Target, the archaeal 50S ribosomal protein L30: MALLLVLNLHGAINSPGPVRKALEELKVARRFSASVVTDDPNTVGMLKLCKDFVAWSDLDADFLASLLKKRGMVTETKELDAASLKELGFKSHEEMAGRMLKEGLRLTAVGGIRPYFRLAPPKGGFRRSMRRQASENGILGKNPKLEEIVRRMM

Starting binder, an 88-residue minibinder: GLETYEEARAAAEEFAKRIPSYAFLLNSLIQDLKVAVNEPDPEIRRRKLQTLIDDLRRFVPDYRAPPEPGDPEFADMLQMILDFAEGQ

A model of the two together, with the target as the first chain:
């Protein structure tokens, strides 16, 4: 199973009930929260249901490692540092990212960590519309350029 | 300071004209403010405002450190919106 990064751009407070439930299941109920999910049919169905609120893309090991290093947390207040990685059975953020991609481990499946990232708003703002799909020169939905956006939010 | 939603919207429009790179995010936040202040149910309105307040409280410091060009001005604009929302 492949991994996807999902980013919530609009929060959940103004979303329809089914969309709100899907955002909660994806662990991205807050604006500018992100998580790593799998590409199974049920998850892809939830992403499509939320297409007006979220952007998603595949991700590679280097990007995932950077995200874990800069924004990974064990709890709401404890960073995913070297000592915590050892307790979880990983030698480094790079090894954890590689393992997650190789084994198809969504963030919630790792265990012992916070199942989402809390990102900053993007430095310099957004360069494309937050209300249009990526296919229409916006950000939403399946967006192969999502990494560029998220790297300004780390 | 900002006293009405119309003043907040107008200030944001003037900001977006001066520094257009923040227009998409700023317009999104102003839309959320509009929805919140026009919500007829007082309990739902308070929840919508609190969600926006919580977001703005996170965003303002993020734009102050370490800044790119325009970020400090945008932080000041967001602080004005935050102060208005907290007064509602």
């Amino acid at each position: 199973m492949a991994l996807l990064l999902v980013l919530n751009l609009h929060g959940a407070i103004n979303s329809p009930g089914p969309v709100r439930k899907a955002l909660e299941e994806l662990k991205v109920a807050r604006r500018f929260s992100a998580s790593v999910v799998t590409d199974d049919p049920n998850t892809v169905g939830m992403l499509k249901l939320c297409k007006d609120f979220v952007a998603w893309s595949d991700l590679d090991a280097d990007f995932l490692a950077s995200l874990l290093k800069k924004r990974g947390m064990v709890t709401e207040t404890k960073e995913l540092d070297a000592a915590s990685l050892k307790e979880l059975g990983f030698k480094s953020h790079e090894e954890m990212a590689g393992r997650m991609l190789k084994e198809g481990l969504r963030l919630t499946a790792v265990g012992g960590i916070r199942p989402y990232f809390r990102l900053a708003p993007p430095k310099g703002g957004f360069r494309r519309s937050m209300r249009r799909q990526a296919s229409e020169n916006g950000i939403l939905g399946k967006n192969p350029k999502l990494e560029e956006i998220v790297r300004r939010m780390m | 300071g900002l006293e009405t939603y119309e003043e907040a919207r107008a200030a944001a429009e003037e900001f977006a004209k001066r520094i257009p790179s923040y227009a998409f995010l700023l317009n999104s936040l102003i839309q959320d403010l509009k929805v919140a202040v026009n919500e007829p149910d007082p309990e739902i309105r308070r929840r919508k405002l609190q969600t926006l307040i919580d977001d703005l409280r996170r965003f303002v410091p993020d734009y102050r450190a370490p800044p790119e060009p325009g970020d400090p001005e945008f932080a000041d604009m967001l602080q004005m919106i935050l102060d208005f929302a907290e007064g509602q």

The site consists mostly of target loops. One long stretch, from R118 to R131, offers prolines, glycines, F126 and M130 among several basic side chains, and the target's I13, R31 and F32 also meet the binder. The binder approaches mainly with its second and third helices. All structures and changes in binding described here are computed, not measured.

The first round is L25->I. The binder's L25, on helix 2, rests against the target's F32, F126 and M130. The L25->I variant is predicted to leave this binder far less able to bind the target. I25 keeps F126 but exchanges F32 and M130 for P122 and G125, and the binder's R58 loses a hydrogen bond to the target's R31 backbone. Isoleucine branches closer to the main chain than leucine, which probably makes it a poor fit for this hydrophobic patch.

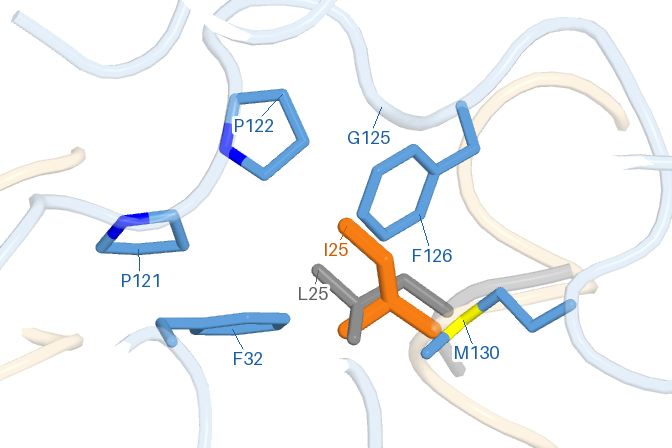
L25->I near the target's F32, F126 and M130, with the old side chain in gray, the new one in orange and target residues in blue. In every panel, a dashed line is a polar contact in that particular model; the text goes by what most predictions agree on, which may be fewer bonds.

Next comes D32->E/D55->S. These binder aspartates, on helices 2 and 3, each form a salt bridge with the target's R31. In this variant, predicted recognition of the target is poorer. The binder takes a different pose, with E32 just grazing the target's G17 and P18, and S55 its P16. The paired salt bridges may help position the binder, though the two edits cannot be separated.

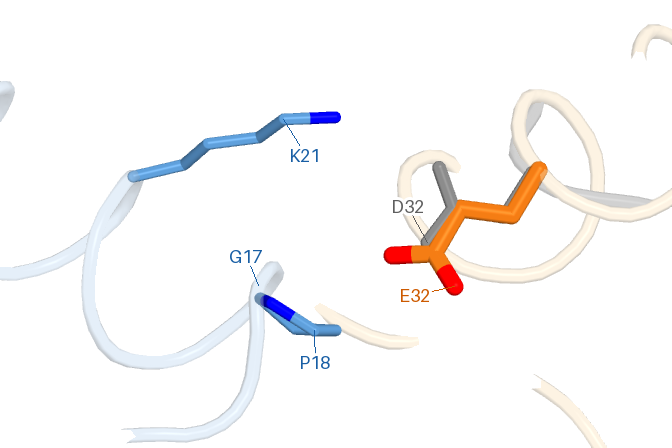
D32->E near the target's G17, P18 and K21, with the old binder superimposed on the new pose.

S21->A/S28->G alters two serines on helix 2. S21 skims the target's G124, G125 and F126, while S28 lies against its M130. The variant's computed affinity for the target falls sharply. A21 skims the same residues, but G28 leaves M130 and only brushes the target's R131. Glycine removes a packing surface and tends to destabilize helices, a plausible cause, although the loss of the S21 hydroxyl may also count.

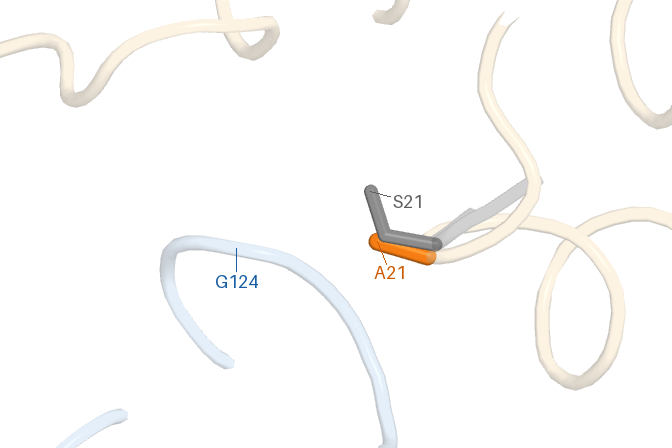
S21->A beside the target's G124.

The following round is D55->W/D71->Q. D55 pairs with the target's R31, and the binder's D71, on helix 4, makes a salt bridge with the target's K123 and a hydrogen bond to its G124 backbone. In this variant, the modelled interaction is greatly weakened. No reliable pose emerges, so there are no new contacts to read. Removing two acids that face a basic surface, and putting a bulky ring in place of one, is a likely explanation.

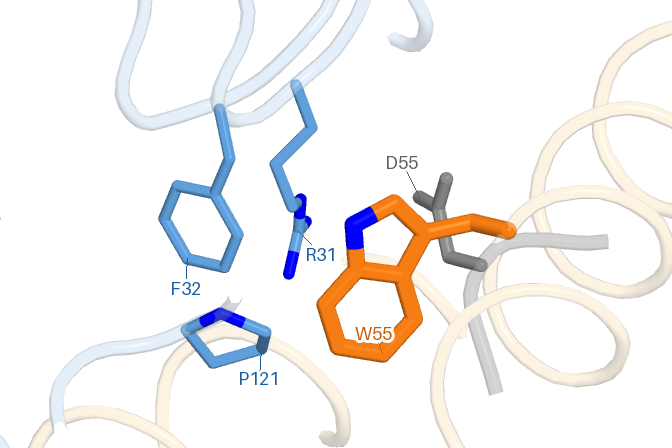
D55->W with the target's R31, F32 and P121.

In R58->W/P66->R, the binder's R58, on helix 3, starts out hydrogen-bonded to the target's R31 backbone and pressed against the like-charged R118. P66, in a binder loop, hardly reaches the target's K123. The variant is expected to be better able to bind the target, and it becomes the baseline. W58 lies across the target's R118, L119 and P121, while R66 hydrogen-bonds to the backbone of P121 and P122 and rests on K123. Relief of charge repulsion, aromatic packing and the new hydrogen bonds could all contribute.

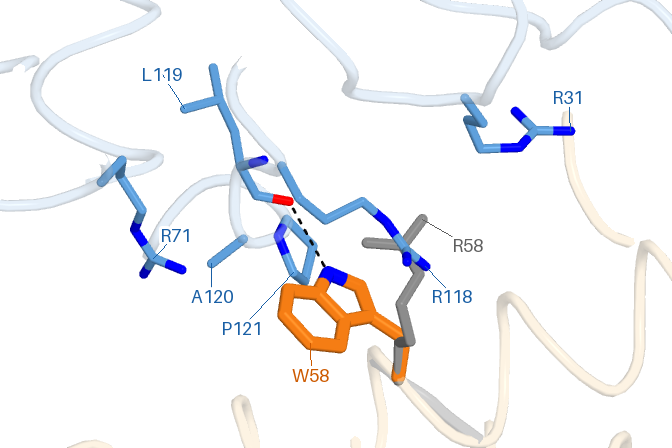
R58->W among the target's R31, R118, L119 and P121.

S21->D returns to the binder serine at the edge of the target's G124 to F126. Predicted recognition of the target is intact, and the baseline keeps its serine. D21 touches the same residues just as lightly, while the binder's E68 comes away from the target's K123. The acid finds no partner, which may be why it adds nothing.

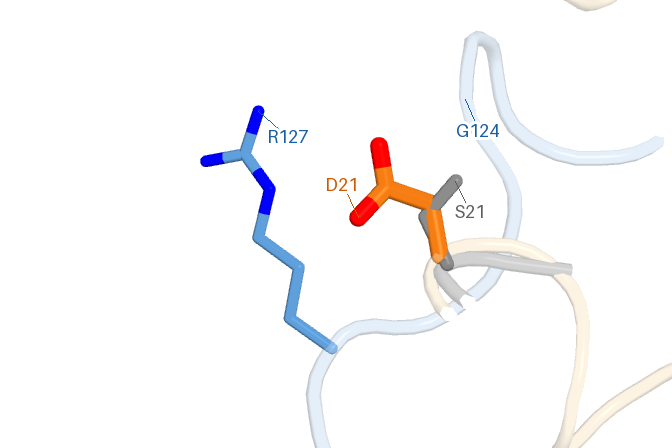
S21->D near the target's G124 and R127.

F59->M edits a helix 3 residue that sits against the target's R31, F32 and P121. The variant's predicted affinity increases, and M59 joins the baseline. Methionine keeps F32 and P121 but lets go of R31, and the binder's D32 gains a hydrogen bond to the target's N14. A slimmer, flexible chain may fill this hydrophobic space while leaving R31 more room.

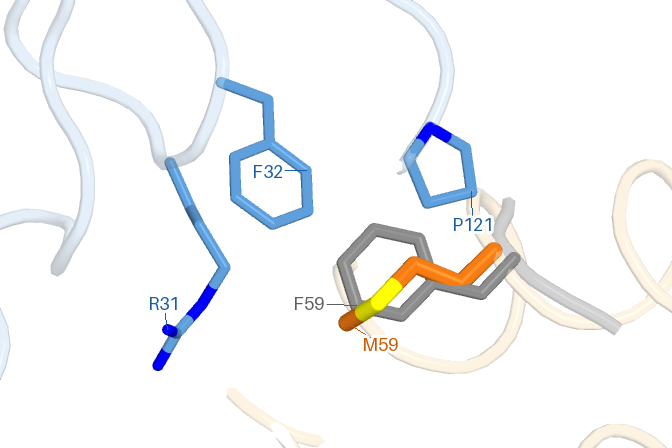
F59->M beside the target's R31, F32 and P121.

R18->E/D62->K reverses two binder charges. R18, on helix 1, has no lasting contact with the target, and D62, on helix 3, leans on the target's P121. The computed interaction is preserved, and neither edit is kept. E18 stays off the interface and K62 still leans on P121, a contact that apparently needs no particular charge. Elsewhere, the binder's S21 gains a hydrogen bond to the target's G124 backbone, and its F24 leaves M130.

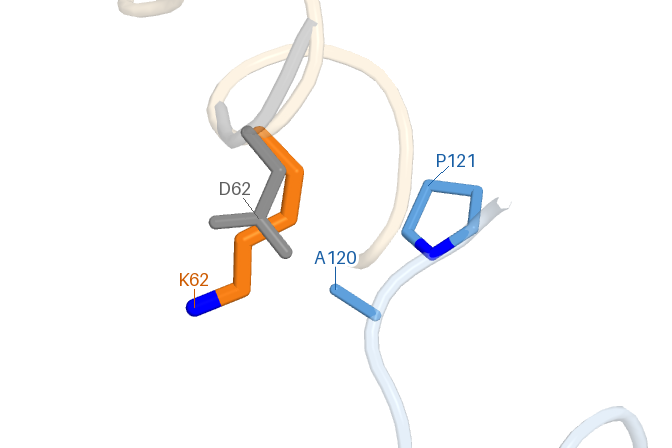
D62->K next to the target's A120 and P121.

Q31->K concerns a helix 2 glutamine that only brushes the target's R131. The variant is thought to be just as able to bind the target, so the baseline stands. K31 brings a positive charge near R131 with no evident penalty, perhaps because both flexible side chains can turn toward solvent.

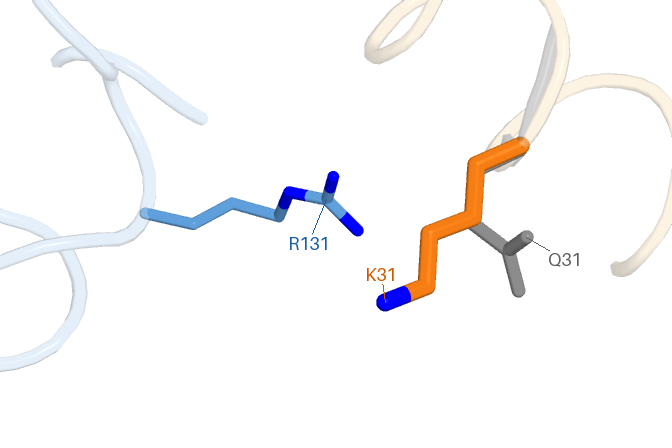
Q31->K near the target's R131.

D62->K/P72->L combines an edit at the binder aspartate touching the target's P121 with one at a helix 4 proline that has no stable target contact. Recognition of the target is predicted to be poorer. K62 keeps P121 but now sits near the target's R71, a like charge, and L72 stays out of contact. Among other shifts, the binder's L25 loses the target's F32 and its F24 loses M130. Since K62 is tolerated alongside E18, the cause may be the lost proline or a positive charge no longer offset.

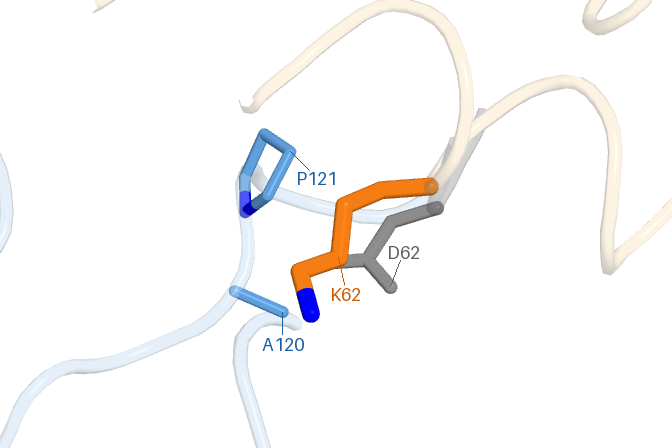
D62->K with the target's A120 and P121.

W58->E/R66->D places acids at two binder positions. In the baseline, W58 covers the target's R118 and L119 and hydrogen-bonds to the L119 backbone, while R66 bonds to the P121 backbone and rests on K123. The variant's modelled affinity is maintained, and the baseline is unchanged. E58 forms salt bridges with the target's R30 and R118, whereas D66 scarcely meets K123. Charge pairing seems able to stand in for aromatic packing at position 58.

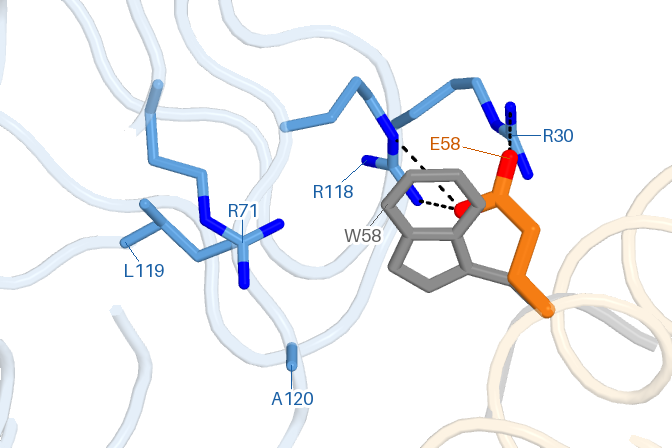
W58->E facing the target's R30, R118 and L119.

R66->D is then tried alone, replacing the arginine that engages the target's P121 and K123. The predicted interaction is preserved, and R66 stays in the baseline. D66 makes a backbone hydrogen bond to K123, as do the binder's D62 and A65. The arginine therefore looks dispensable. This hints that the earlier gain came from position 58, though removing the proline at 66 could also have helped.

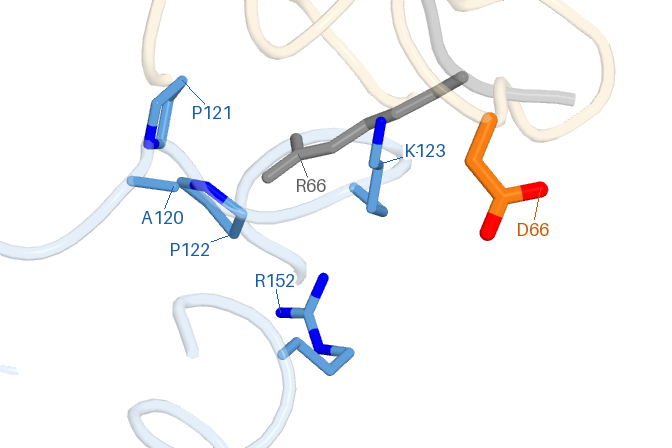
R66->D along the target's A120 to K123.

E86->Q neutralizes a helix 4 glutamate that makes no persistent contact with the target. The variant is expected to be less able to bind. Q86 is also out of contact, yet the binder's L25 loses the target's F32 and its D32 loses the bond to N14. The contacts do not explain how so remote an edit has this effect.

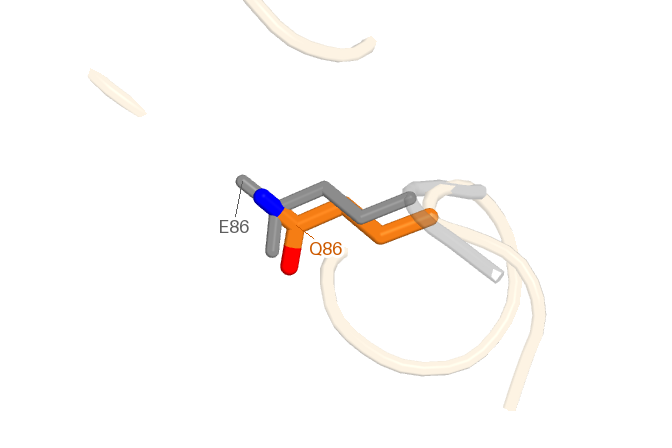
E86->Q, with no target residue close enough to be drawn.

M59->Y edits the binder methionine lodged against the target's F32 and P121. Computed recognition of the target is much poorer. Y59 touches both residues still, but the binder's D55 loses its salt bridges with the target's R31 and R118. With methionine ahead of phenylalanine, and tyrosine well behind methionine, the likely reading is that a rigid ring crowds this spot and disturbs the neighboring charge pairs.

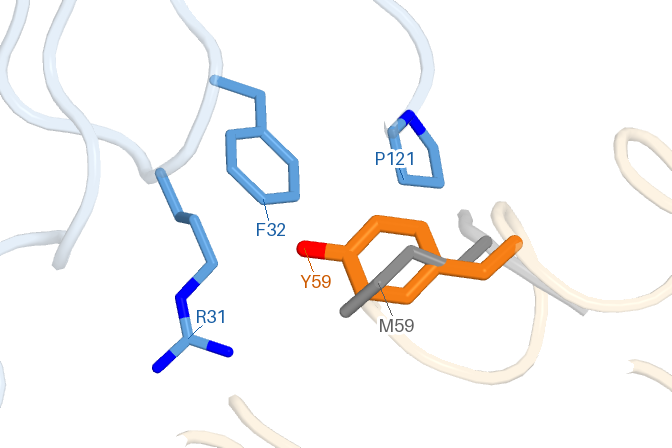
M59->Y beside the target's R31, F32 and P121.

D54->A/Y63->F changes two helix 3 residues. D54 has no regular target partner, while Y63 lies on the target's P121 and P122 and hydrogen-bonds to the P122 backbone. The variant's predicted affinity decreases steeply. A54 makes no contact and F63 retains only P121. The binder also loses the D55 salt bridge to the target's R118 and the W58 bond to L119. The tyrosine hydroxyl probably helps pin the target loop, but the missing acid at 54 may share responsibility.

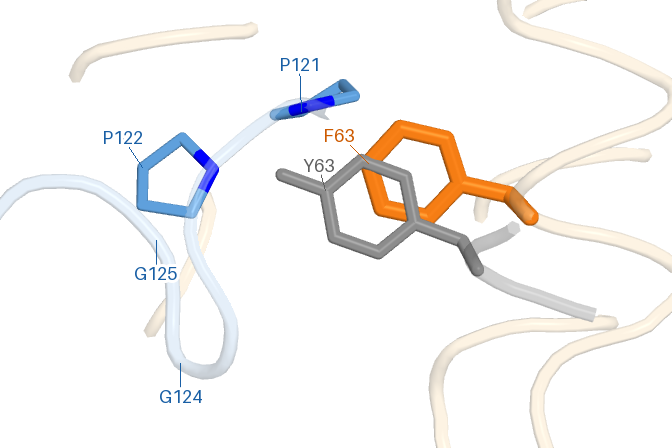
Y63->F near the target's P121, P122, G124 and G125.

L25->F/D54->N edits the binder leucine set against the target's F32, F126 and M130, together with the non-contacting D54. The modelled interaction is greatly weakened. F25 reaches the same three residues and N54 none. The binder's S28 and D32 gain bonds to the target's R131, but F24 loses M130 and D55 loses R118. The larger ring may shift helix 2. However, both variants lacking D54 lose that R118 salt bridge, so the acid may matter indirectly.

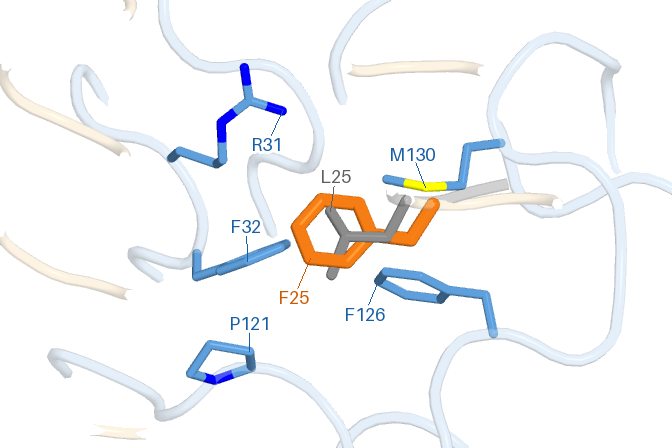
L25->F among the target's F32, F126 and M130.

I19->H/Q31->K pairs an edit at a binder loop residue that has no sustained target contact with one at the glutamine bordering the target's R131. The variant is predicted to be better able to bind the target, and it becomes the baseline. H19 stays off the interface, K31 sits near R131, and the binder's S21 gains a hydrogen bond to the target's G124 backbone. Because Q31->K alone makes little difference, H19 is the likelier source, by itself or with K31. The contacts leave the reason unclear, since the S21 bond also appears in variants that do not improve.

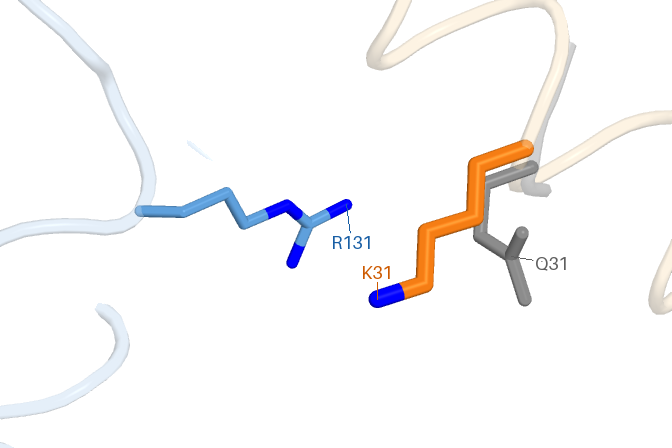
Q31->K beside the target's R131.

This is the best design overall, carrying I19->H/Q31->K/R58->W/F59->M/P66->R. It is predicted to bind far better than the starting design, and its interface is modelled with confidence.

Final binder: GLETYEEARAAAEEFAKRHPSYAFLLNSLIKDLKVAVNEPDPEIRRRKLQTLIDDLRWMVPDYRARPEPGDPEFADMLQMILDFAEGQ

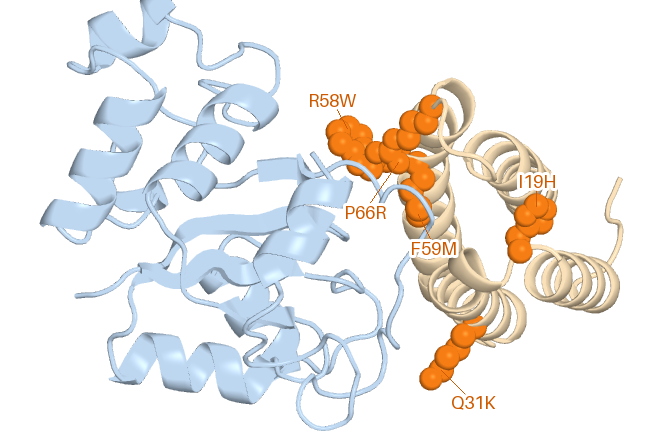
The whole final complex, with the target in pale blue, the binder in pale orange and the side chains that differ from the start as orange spheres.

For this target, the predictions favor closely fitted hydrophobic side chains flanked by acids. Leucine at binder position 25 suits the target's F32, F126 and M130, and methionine at 59 suits its F32 and P121. The binder's Y22, F24 and S28 line the target loop from G124 to M130, while Y63 offers a ring to the target's prolines and a hydroxyl to their backbone. Aspartates at binder positions 32 and 55 hold the target's R31, and D71 bonds to its G124. At binder position 58, facing the target's R118, designs with tryptophan or glutamate fare better than the arginine-bearing start. Binder positions 31 and 66 tolerate changes of charge, and histidine at 19 appears helpful without touching the target.

The predictions argue against isoleucine at binder position 25, aromatic rings at 59 and neutralizing E86. With less certainty, because these edits come in pairs, they also disfavor phenylalanine at 25 or 63, glycine at 28, leucine at 72, and giving up the acids at 54, 55 and 71.